User: A lysine on a loop of delta-aminolevulinic acid dehydratase, my target, borders a largely hydrophobic patch of strands. A 72-residue minibinder is designed against that site.

Target: MDPANYREALREAALDELEGADIMMVKPGMPYLDVVRSLRDNTTLPISVYHVSGEYAMLKAAAERGWLNERDAALEALTCFRRAGADIILTYYAVQASKWLAGEK

Starting binder: GRSPPEVEESRFGVVYLVQAVGEEDESEREEVARAAEAIAALLSQLFGRRFSATVTPLDRRNVLYRIRVRLQ

Backbone model:
């Protein structure tokens, strides 16, 4: 599937319905992945997920103690949100994750 | 679709990452409103137009929200 086609479709939908455009949001993210999945299965609206500061803080604390690898855990969380059906992920990891995915340490 | 640095795209499919920014002493309603504005900023960048957003909780536990995007 060409990813440019999905972005273009989202762009065109927003331009066609400039007023009244809706996006669903689920907050917090990890405890409600089932809600994200349910929305994905029952609406055509874009779905966003808010990866909240408490989830970020728990991951940072566990990584600081050496209980998990921060990069692996953060990217796994983002994968879970996407797999559940999120189109947009608000996260305190957005910039860092983009760097990791581009191959940076 | 597939187009900006799409490493996320190849691994996650097509998804947009939006940087969250925390504020001290922020109420839940204020936090959600800022999240909606961050999404509006993303859309403004993607479409070359200025958008704003409002947000409404849809459930009593404040888990599900509707974000309405409007052209400014």
């Amino acid at each position: 599937m060409d990813p440019a086609n999905y972005r273009e479709a989202l762009r065109e939908a927003a331009l066609d319905e400039l007023e009244g455009a809706d996006i669903m949001m689920v907050k917090p993210g990890m405890p409600y992945l089932d809600v994200v999945r349910s929305l994905r299965d029952n609406t055509t609206l874009p779905i966003s997920v808010y990866h909240v500061s408490g989830e970020y803080a728990m991951l940072k604390a566990a990584a600081e103690r050496g209980w998990l690898n921060e990069r692996d855990a953060a990217l796994e969380a983002l994968t879970c949100f996407r797999r559940a059906g999120a189109d947009i992920i608000l996260t305190y990891y957005a910039v860092q994750a983009s760097k990791w995915l581009a191959g940076e340490k | 679709g597939r187009s900006p640095p799409e490493v996320e795209e190849s691994r996650f499919g097509v998804v947009y990452l939006v940087q969250a920014v925390g504020e001290e002493d922020e109420s839940e309603r204020e936090e959600v409103a800022r999240a909606a504005e961050a999404i509006a900023a993303l859309l403004s960048q993607l479409f070359g137009r200025r958008f704003s957003a409002t947000v409404t909780p849809l459930d009593r536990r404040n888990v599900l929200y509707r974000i309405r995007v409007r052209l400014q």

Expert: That lysine is target K27. In the starting model, binder strand 2 pairs with target D87 to T91, strand 4 pairs with target A21 to M25, and helix 1 lies over target Y50, I88 and L90. All structures and binding effects here are computed, and none has been tested experimentally. Each variant is compared with the parent, the best design so far.

User: Do the binder edits S3->W, V18->L and V63->D make it a weaker binder?

Expert: Yes, it is predicted to be much weaker. On strand 2, L18 keeps valine's backbone bonds and contact with target L90, and reaches target I88. Loop residue D63 adds a hydrogen bond to target Y32, while position 3 stays off the target. These contacts don't explain the drop, and the start remains the parent.

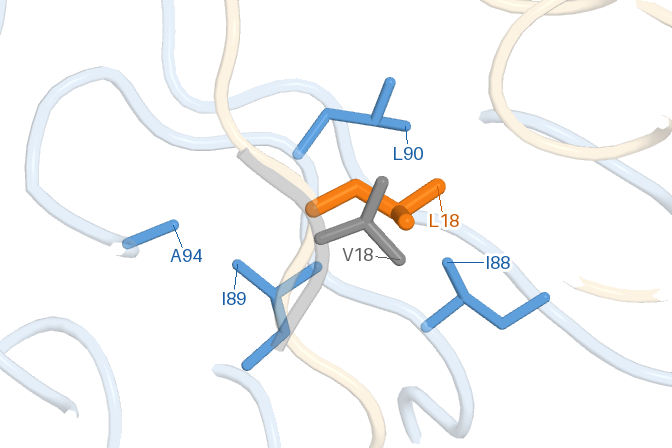
V18->L near target I88, I89 and L90, with the old side chain gray, the new one orange and target residues blue. These views use one predicted model apiece and draw its polar contacts as dashes; the discussion ignores those that don't recur across predictions.

User: Is complex formation favored or disfavored by E9->L with F47->D?

Expert: Favored, the prediction says, so this becomes the parent. The loop glutamate has no steady contact, whereas leucine rests against target L78 and R82. On helix 1, D47 gives up phenylalanine's contacts with target R11, A14 and L15. The new nonpolar contact may outweigh that loss, though neither edit is isolated.

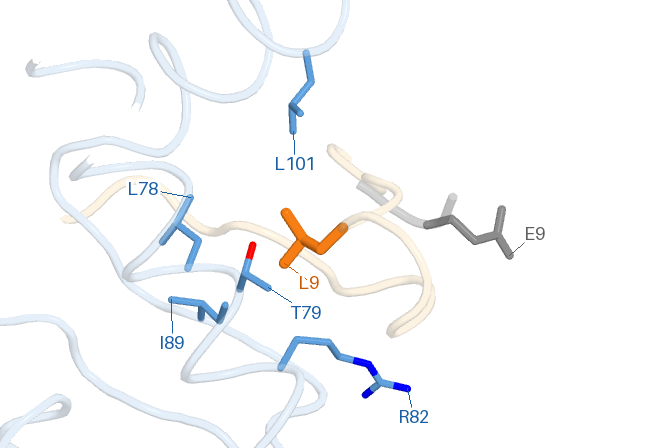
E9->L near target L78 and R82, with the old binder overlaid on the new pose.

User: How does the variant with V18->L, L42->V and R61->K stack up against the parent?

Expert: Behind it in predicted binding. L18 keeps valine's contacts, but the shorter V42 on helix 1 no longer reaches target I88. Loop position 61 makes no steady contact either way. Binder V7 and L9 also lose their contacts, so reduced hydrophobic burial is a plausible cause.

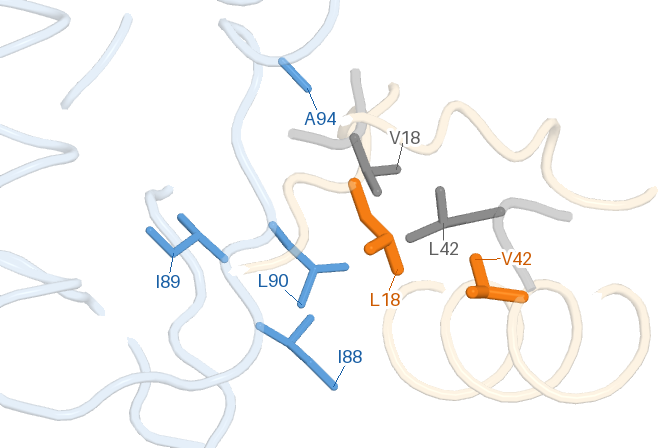
V18->L and L42->V near target I88, I89 and L90.

User: What is your best estimate for A20->P with E31->P?

Expert: They greatly weaken binding, by this estimate. Proline has no backbone NH, and P20, just past strand 2, loses alanine's backbone bond to target T91 despite touching more residues. P31 forfeits the salt bridge to target K27 and the hydrogen bond to target Y50, and may distort helix 1.

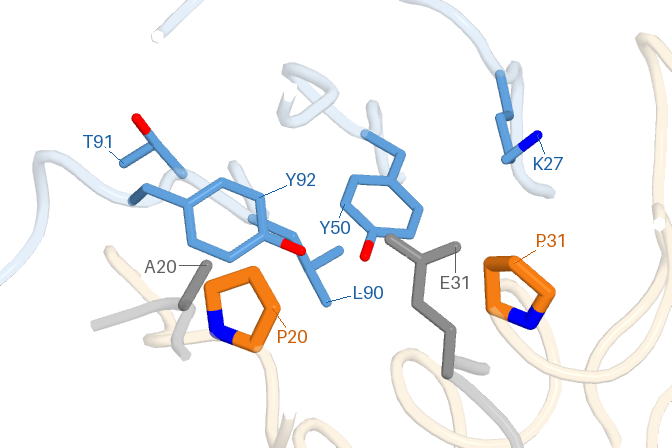
A20->P and E31->P near target K27, Y50 and T91.

User: Tell me what F12->Y with E31->D does to affinity.

Expert: Predicted affinity stays about the same, so the parent stands. On strand 1, tyrosine sits against target T79 and R83 as phenylalanine does. Aspartate, though shorter, keeps the bonds to target K27 and Y50, suggesting that either acid serves.

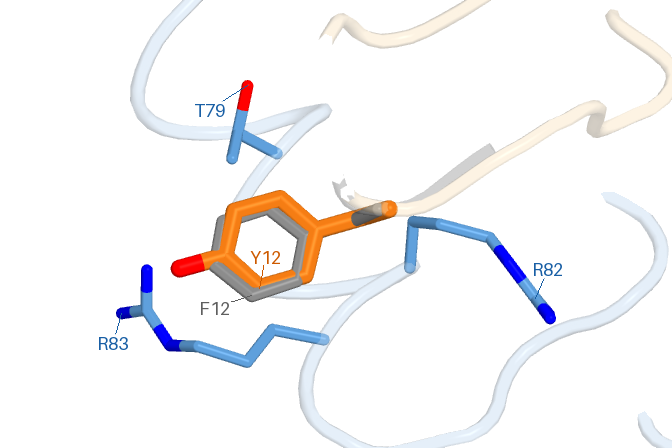
F12->Y beside target T79, R82 and R83.

User: I only have budget for variants that improve binding. Does V15->Y with V18->I and Q19->L qualify?

Expert: It doesn't; predicted binding goes down. All three lie on strand 2. Y15 loses contact with target I88, and I18 gains it. L19 still touches target Y92, A94 and V95, but cannot hydrogen-bond to their backbone as glutamine's amide does. Leaving those polar groups unpaired may be costly.

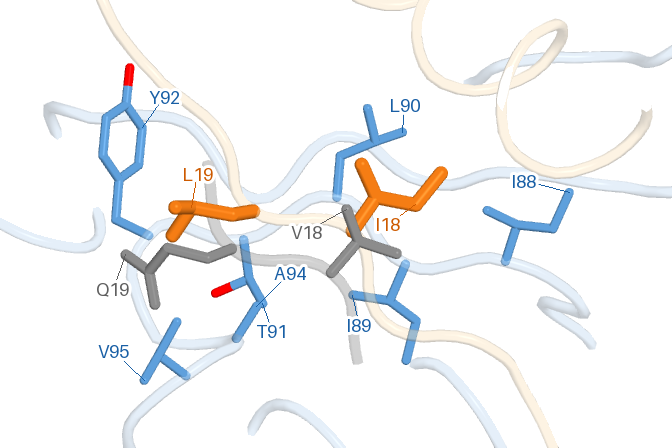
Q19->L and V18->I near target I88, Y92, A94 and V95.

User: Do F12->W and R60->P make it a weaker binder?

Expert: No, predicted binding is essentially unchanged, and the parent stays. Tryptophan holds on to target T79, though it loses target R83 and the backbone bond to target R82. Those contacts appear dispensable here. Loop position 60 has no steady contact before or after.

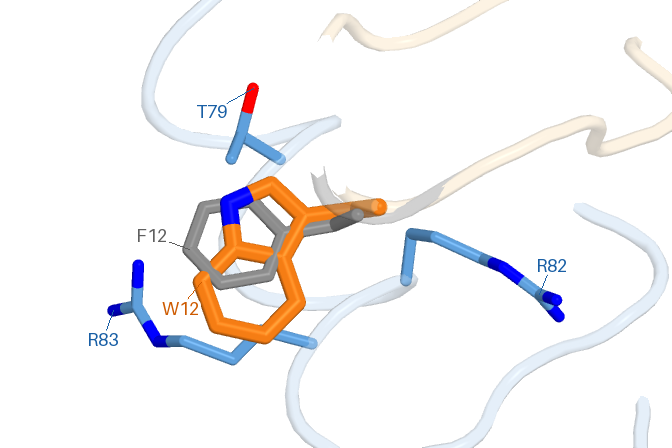
F12->W beside target T79, R82 and R83.

User: Is the complex favored or disfavored by V7->A with E31->F?

Expert: Disfavored, according to the model. In the early loop, alanine loses valine's contact with target L101, although binder L9 picks it up. F31 lies against target K27 and Y50 but offers neither a salt bridge nor a hydrogen bond. Nonpolar bulk seems a poor substitute for the carboxylate.

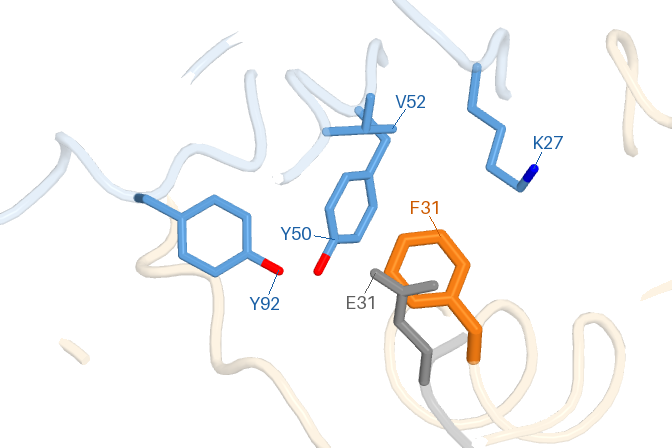
E31->F near target K27 and Y50.

User: How does Y16->D with A35->K and R60->V compare with the parent?

Expert: It is predicted to fall far behind. D16 keeps its strand pairing and adds bonds to target Y6 and R7. On helix 1, K35 hydrogen-bonds to target Y50 and reaches target L90, while V60 stays clear. However, the pose shifts, and binder F12 loses target T79 and R83. A long, charged side chain may fit badly in alanine's place.

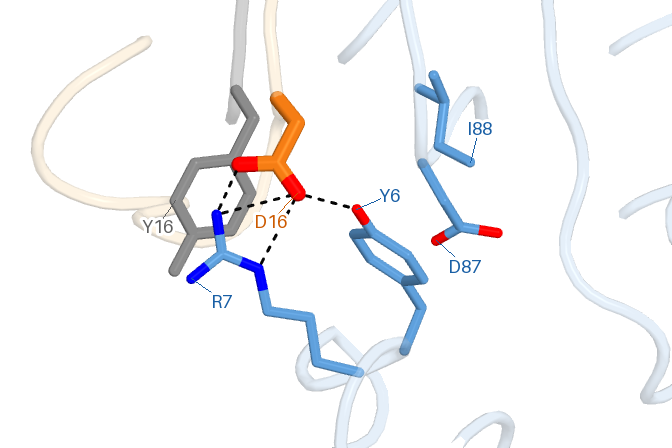
Y16->D near target Y6, R7 and D87.

User: Would you estimate that F12->Y with V21->A strengthens, weakens or preserves binding?

Expert: It roughly preserves it, by this estimate, leaving the parent in place. Tyrosine again reproduces phenylalanine's contacts with target T79, R82 and R83. Loop position 21 only grazes target Y92 with either side chain, so trimming it probably removes little.

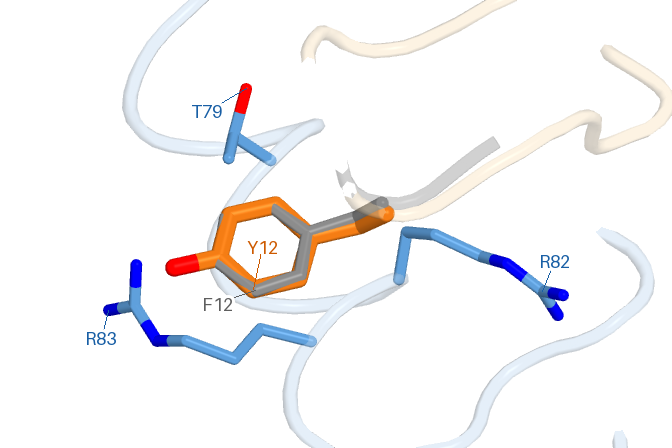
F12->Y next to target T79, R82 and R83.

User: What do V18->L and Y65->M do to affinity?

Expert: They sharply lower predicted affinity. The variant has no reliable docked arrangement, so its contacts cannot be read. In the parent, V18 touches target L90, and Y65 on strand 4 lies against target M25 and K27. Altering both pairing strands together may unsettle the interface.

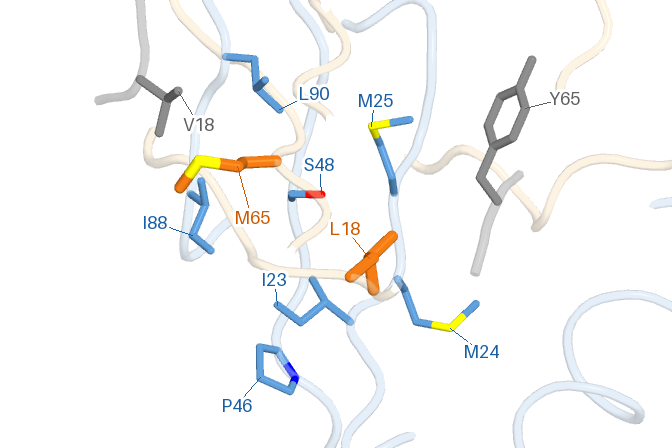
V18->L and Y65->M near target M25 and L90, with the variant overlaid on the parent's pose.

User: On my budget, does S10->V with V14->R and F51->Y qualify?

Expert: It qualifies; predicted binding goes up, and this is the new parent. On strand 1, V10 meets target S98, where serine has no steady contact. On strand 3, Y51 newly touches target L18 and hydrogen-bonds to its backbone, which tyrosine's hydroxyl makes possible. Loop residue R14 loses valine's backbone bond to target R82 and only brushes target R11 and D87.

Binder F12 now nestles against target L78, R82 and L101, as binder V7 and L9 let go of them. No single edit can take the credit.

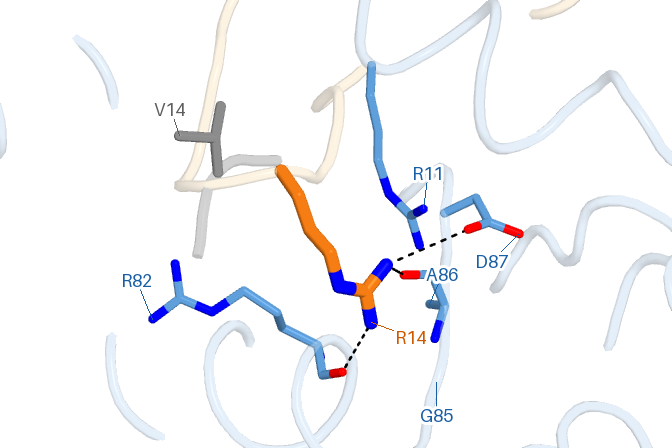
V14->R near target R11, R82 and D87.

User: Do F12->W and V63->I weaken this binder?

Expert: No, modeled binding is about level, so the parent is kept. Tryptophan covers the same target L78, T79, R82 and L101, again without the backbone bond to R82. I63 retains valine's backbone pairing with target K27 and contact with target Y32. Both sites seem to have room to spare.

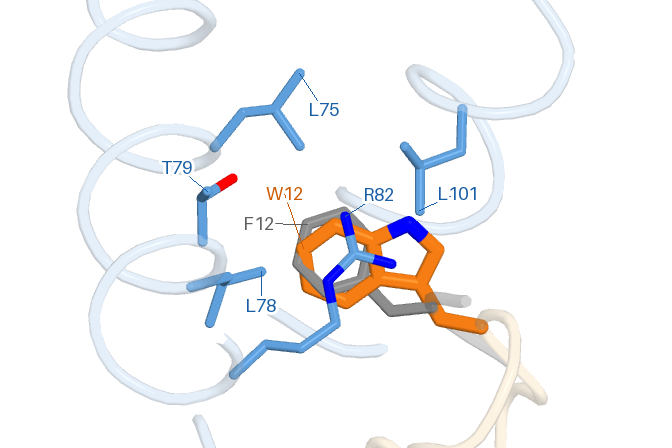
F12->W among target L78, T79, R82 and L101.

User: Do R14->K and I67->Y favor or disfavor the complex?

Expert: They strongly disfavor it in the prediction. K14 keeps the positive charge and leans on target R11. On strand 4, Y67 preserves the backbone pairing but loses isoleucine's side-chain contact with target I23. Binder R49 and L71 also leave target E17. A large polar ring may be ill suited to the aliphatic surface of target I23 and M25.

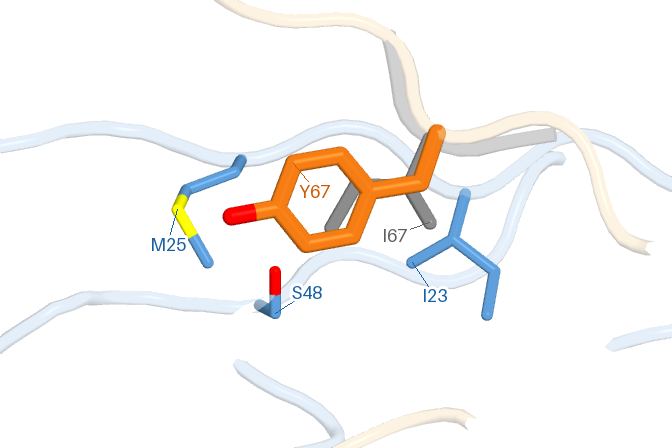
I67->Y near target I23, M25 and S48.

User: Where does A20->V with A35->L and Y65->A stand against the parent?

Expert: Far behind on predicted binding. V20 adds contacts with target Y50 and L90, and L35 with target M25 and L90. A65 keeps its backbone pairing but loses the ring's contacts with target M25 and K27, while binder V32 also leaves M25. Crowding at the former alanines, a gap at 65, or both could be responsible.

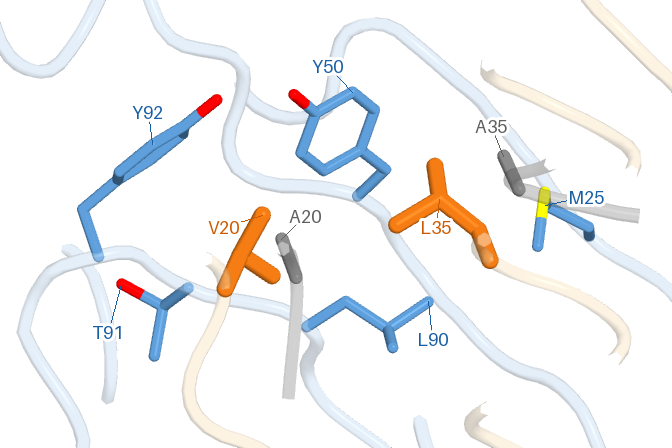
A20->V and A35->L near target M25, Y50 and L90.

User: Could you estimate the effect of L42->R with L64->M?

Expert: They weaken binding, by this estimate. Arginine loses leucine's contact with target I88, as valine does at 42, suggesting that leucine's nonpolar reach matters. On strand 4, M64 keeps target L39 but trades target M24 for V35. Binder L43 and Y51 also lose contacts with target L18.

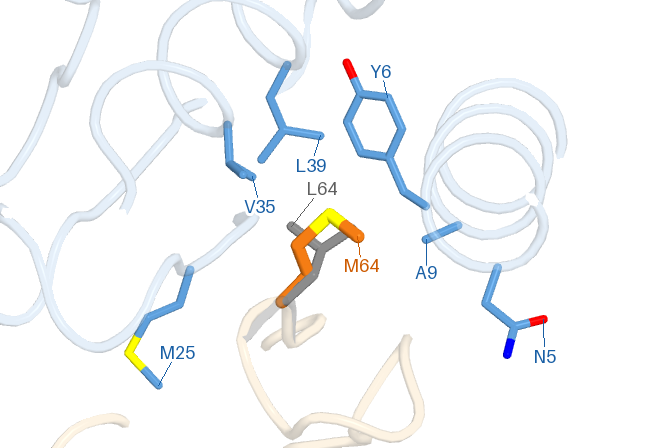
L64->M near target V35 and L39, with the old binder overlaid on the new pose.

User: Tell me how E8->L with V18->M affects affinity.

Expert: Predicted affinity falls. In the loop, L8 reaches target V95, where glutamate merely skims target S98. M18 keeps valine's contacts and adds target I88, but binder Y65 loses target K27 and binder L71 loses its backbone bond to target E19. Extra bulk at 18 may disturb the fit elsewhere.

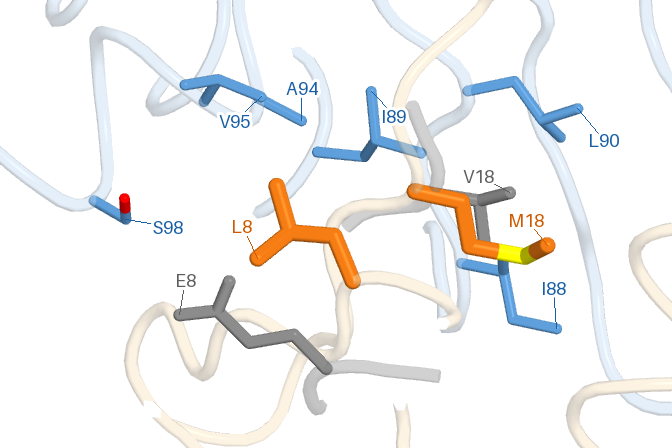
V18->M and E8->L near target I88, L90, V95 and S98.

User: Does V32->F with D47->W qualify for my budget?

Expert: It doesn't; predicted binding drops steeply. Both sit on helix 1. F32 keeps target K27 but loses valine's contact with target M25. W47 leaves target L15 and makes only glancing contact with target A14 and E17. Binder E31 and Y51 lose their hydrogen bonds to target Y50 and L18, so the rings may be unseating the helix.

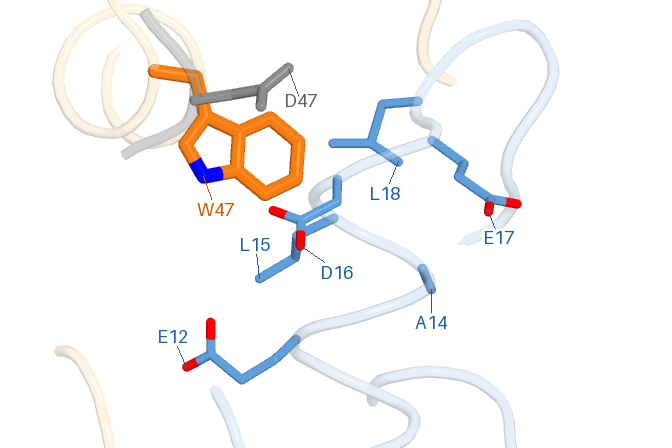
D47->W near target A14, L15 and E17.

User: Which design is best overall?

Expert: The one carrying E9->L, F47->D, S10->V, V14->R and F51->Y. It is predicted to bind better than the start, with a confidently modeled interface.

Final binder: GRSPPEVELVRFGRVYLVQAVGEEDESEREEVARAAEAIAALLSQLDGRRYSATVTPLDRRNVLYRIRVRLQ

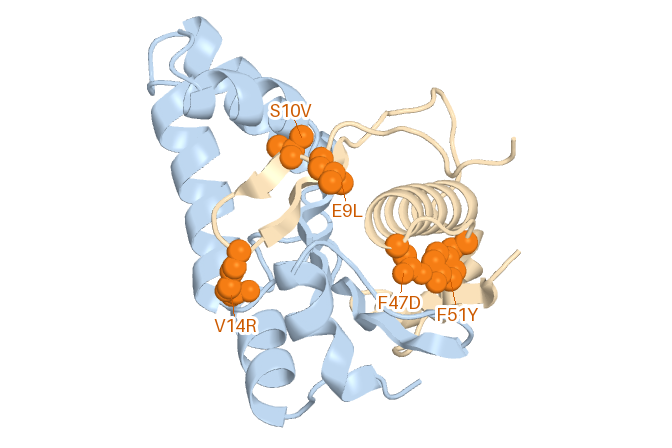
The final complex, with the target pale blue, the binder pale orange and side chains that differ from the start as orange spheres.

User: What does this target want from a binder?

Expert: The predictions favor backbone pairing from binder strands 2 and 4, supported by closely fitting side chains. Because the edits come in groups, individual preferences are inferences.

On the binder, the favored nonpolar residues are V18 against target L90, L42 against target I88, I67 against target I23, and V32 and Y65 against target M25. Position 12 accepts phenylalanine, tyrosine or tryptophan. The favored polar groups are an acid at 31 for target K27 and Y50, glutamine at 19 for the target backbone at Y92, A94 and V95, and tyrosine at 51 for target L18.

The predictions argue against enlarging binder V18, A20 or A35, putting proline at 20 or 31, removing the ring at 65, or adding rings at 32 or 67. Extra contacts often come with weaker predicted binding, so preserving the existing fit appears to matter more than adding bulk.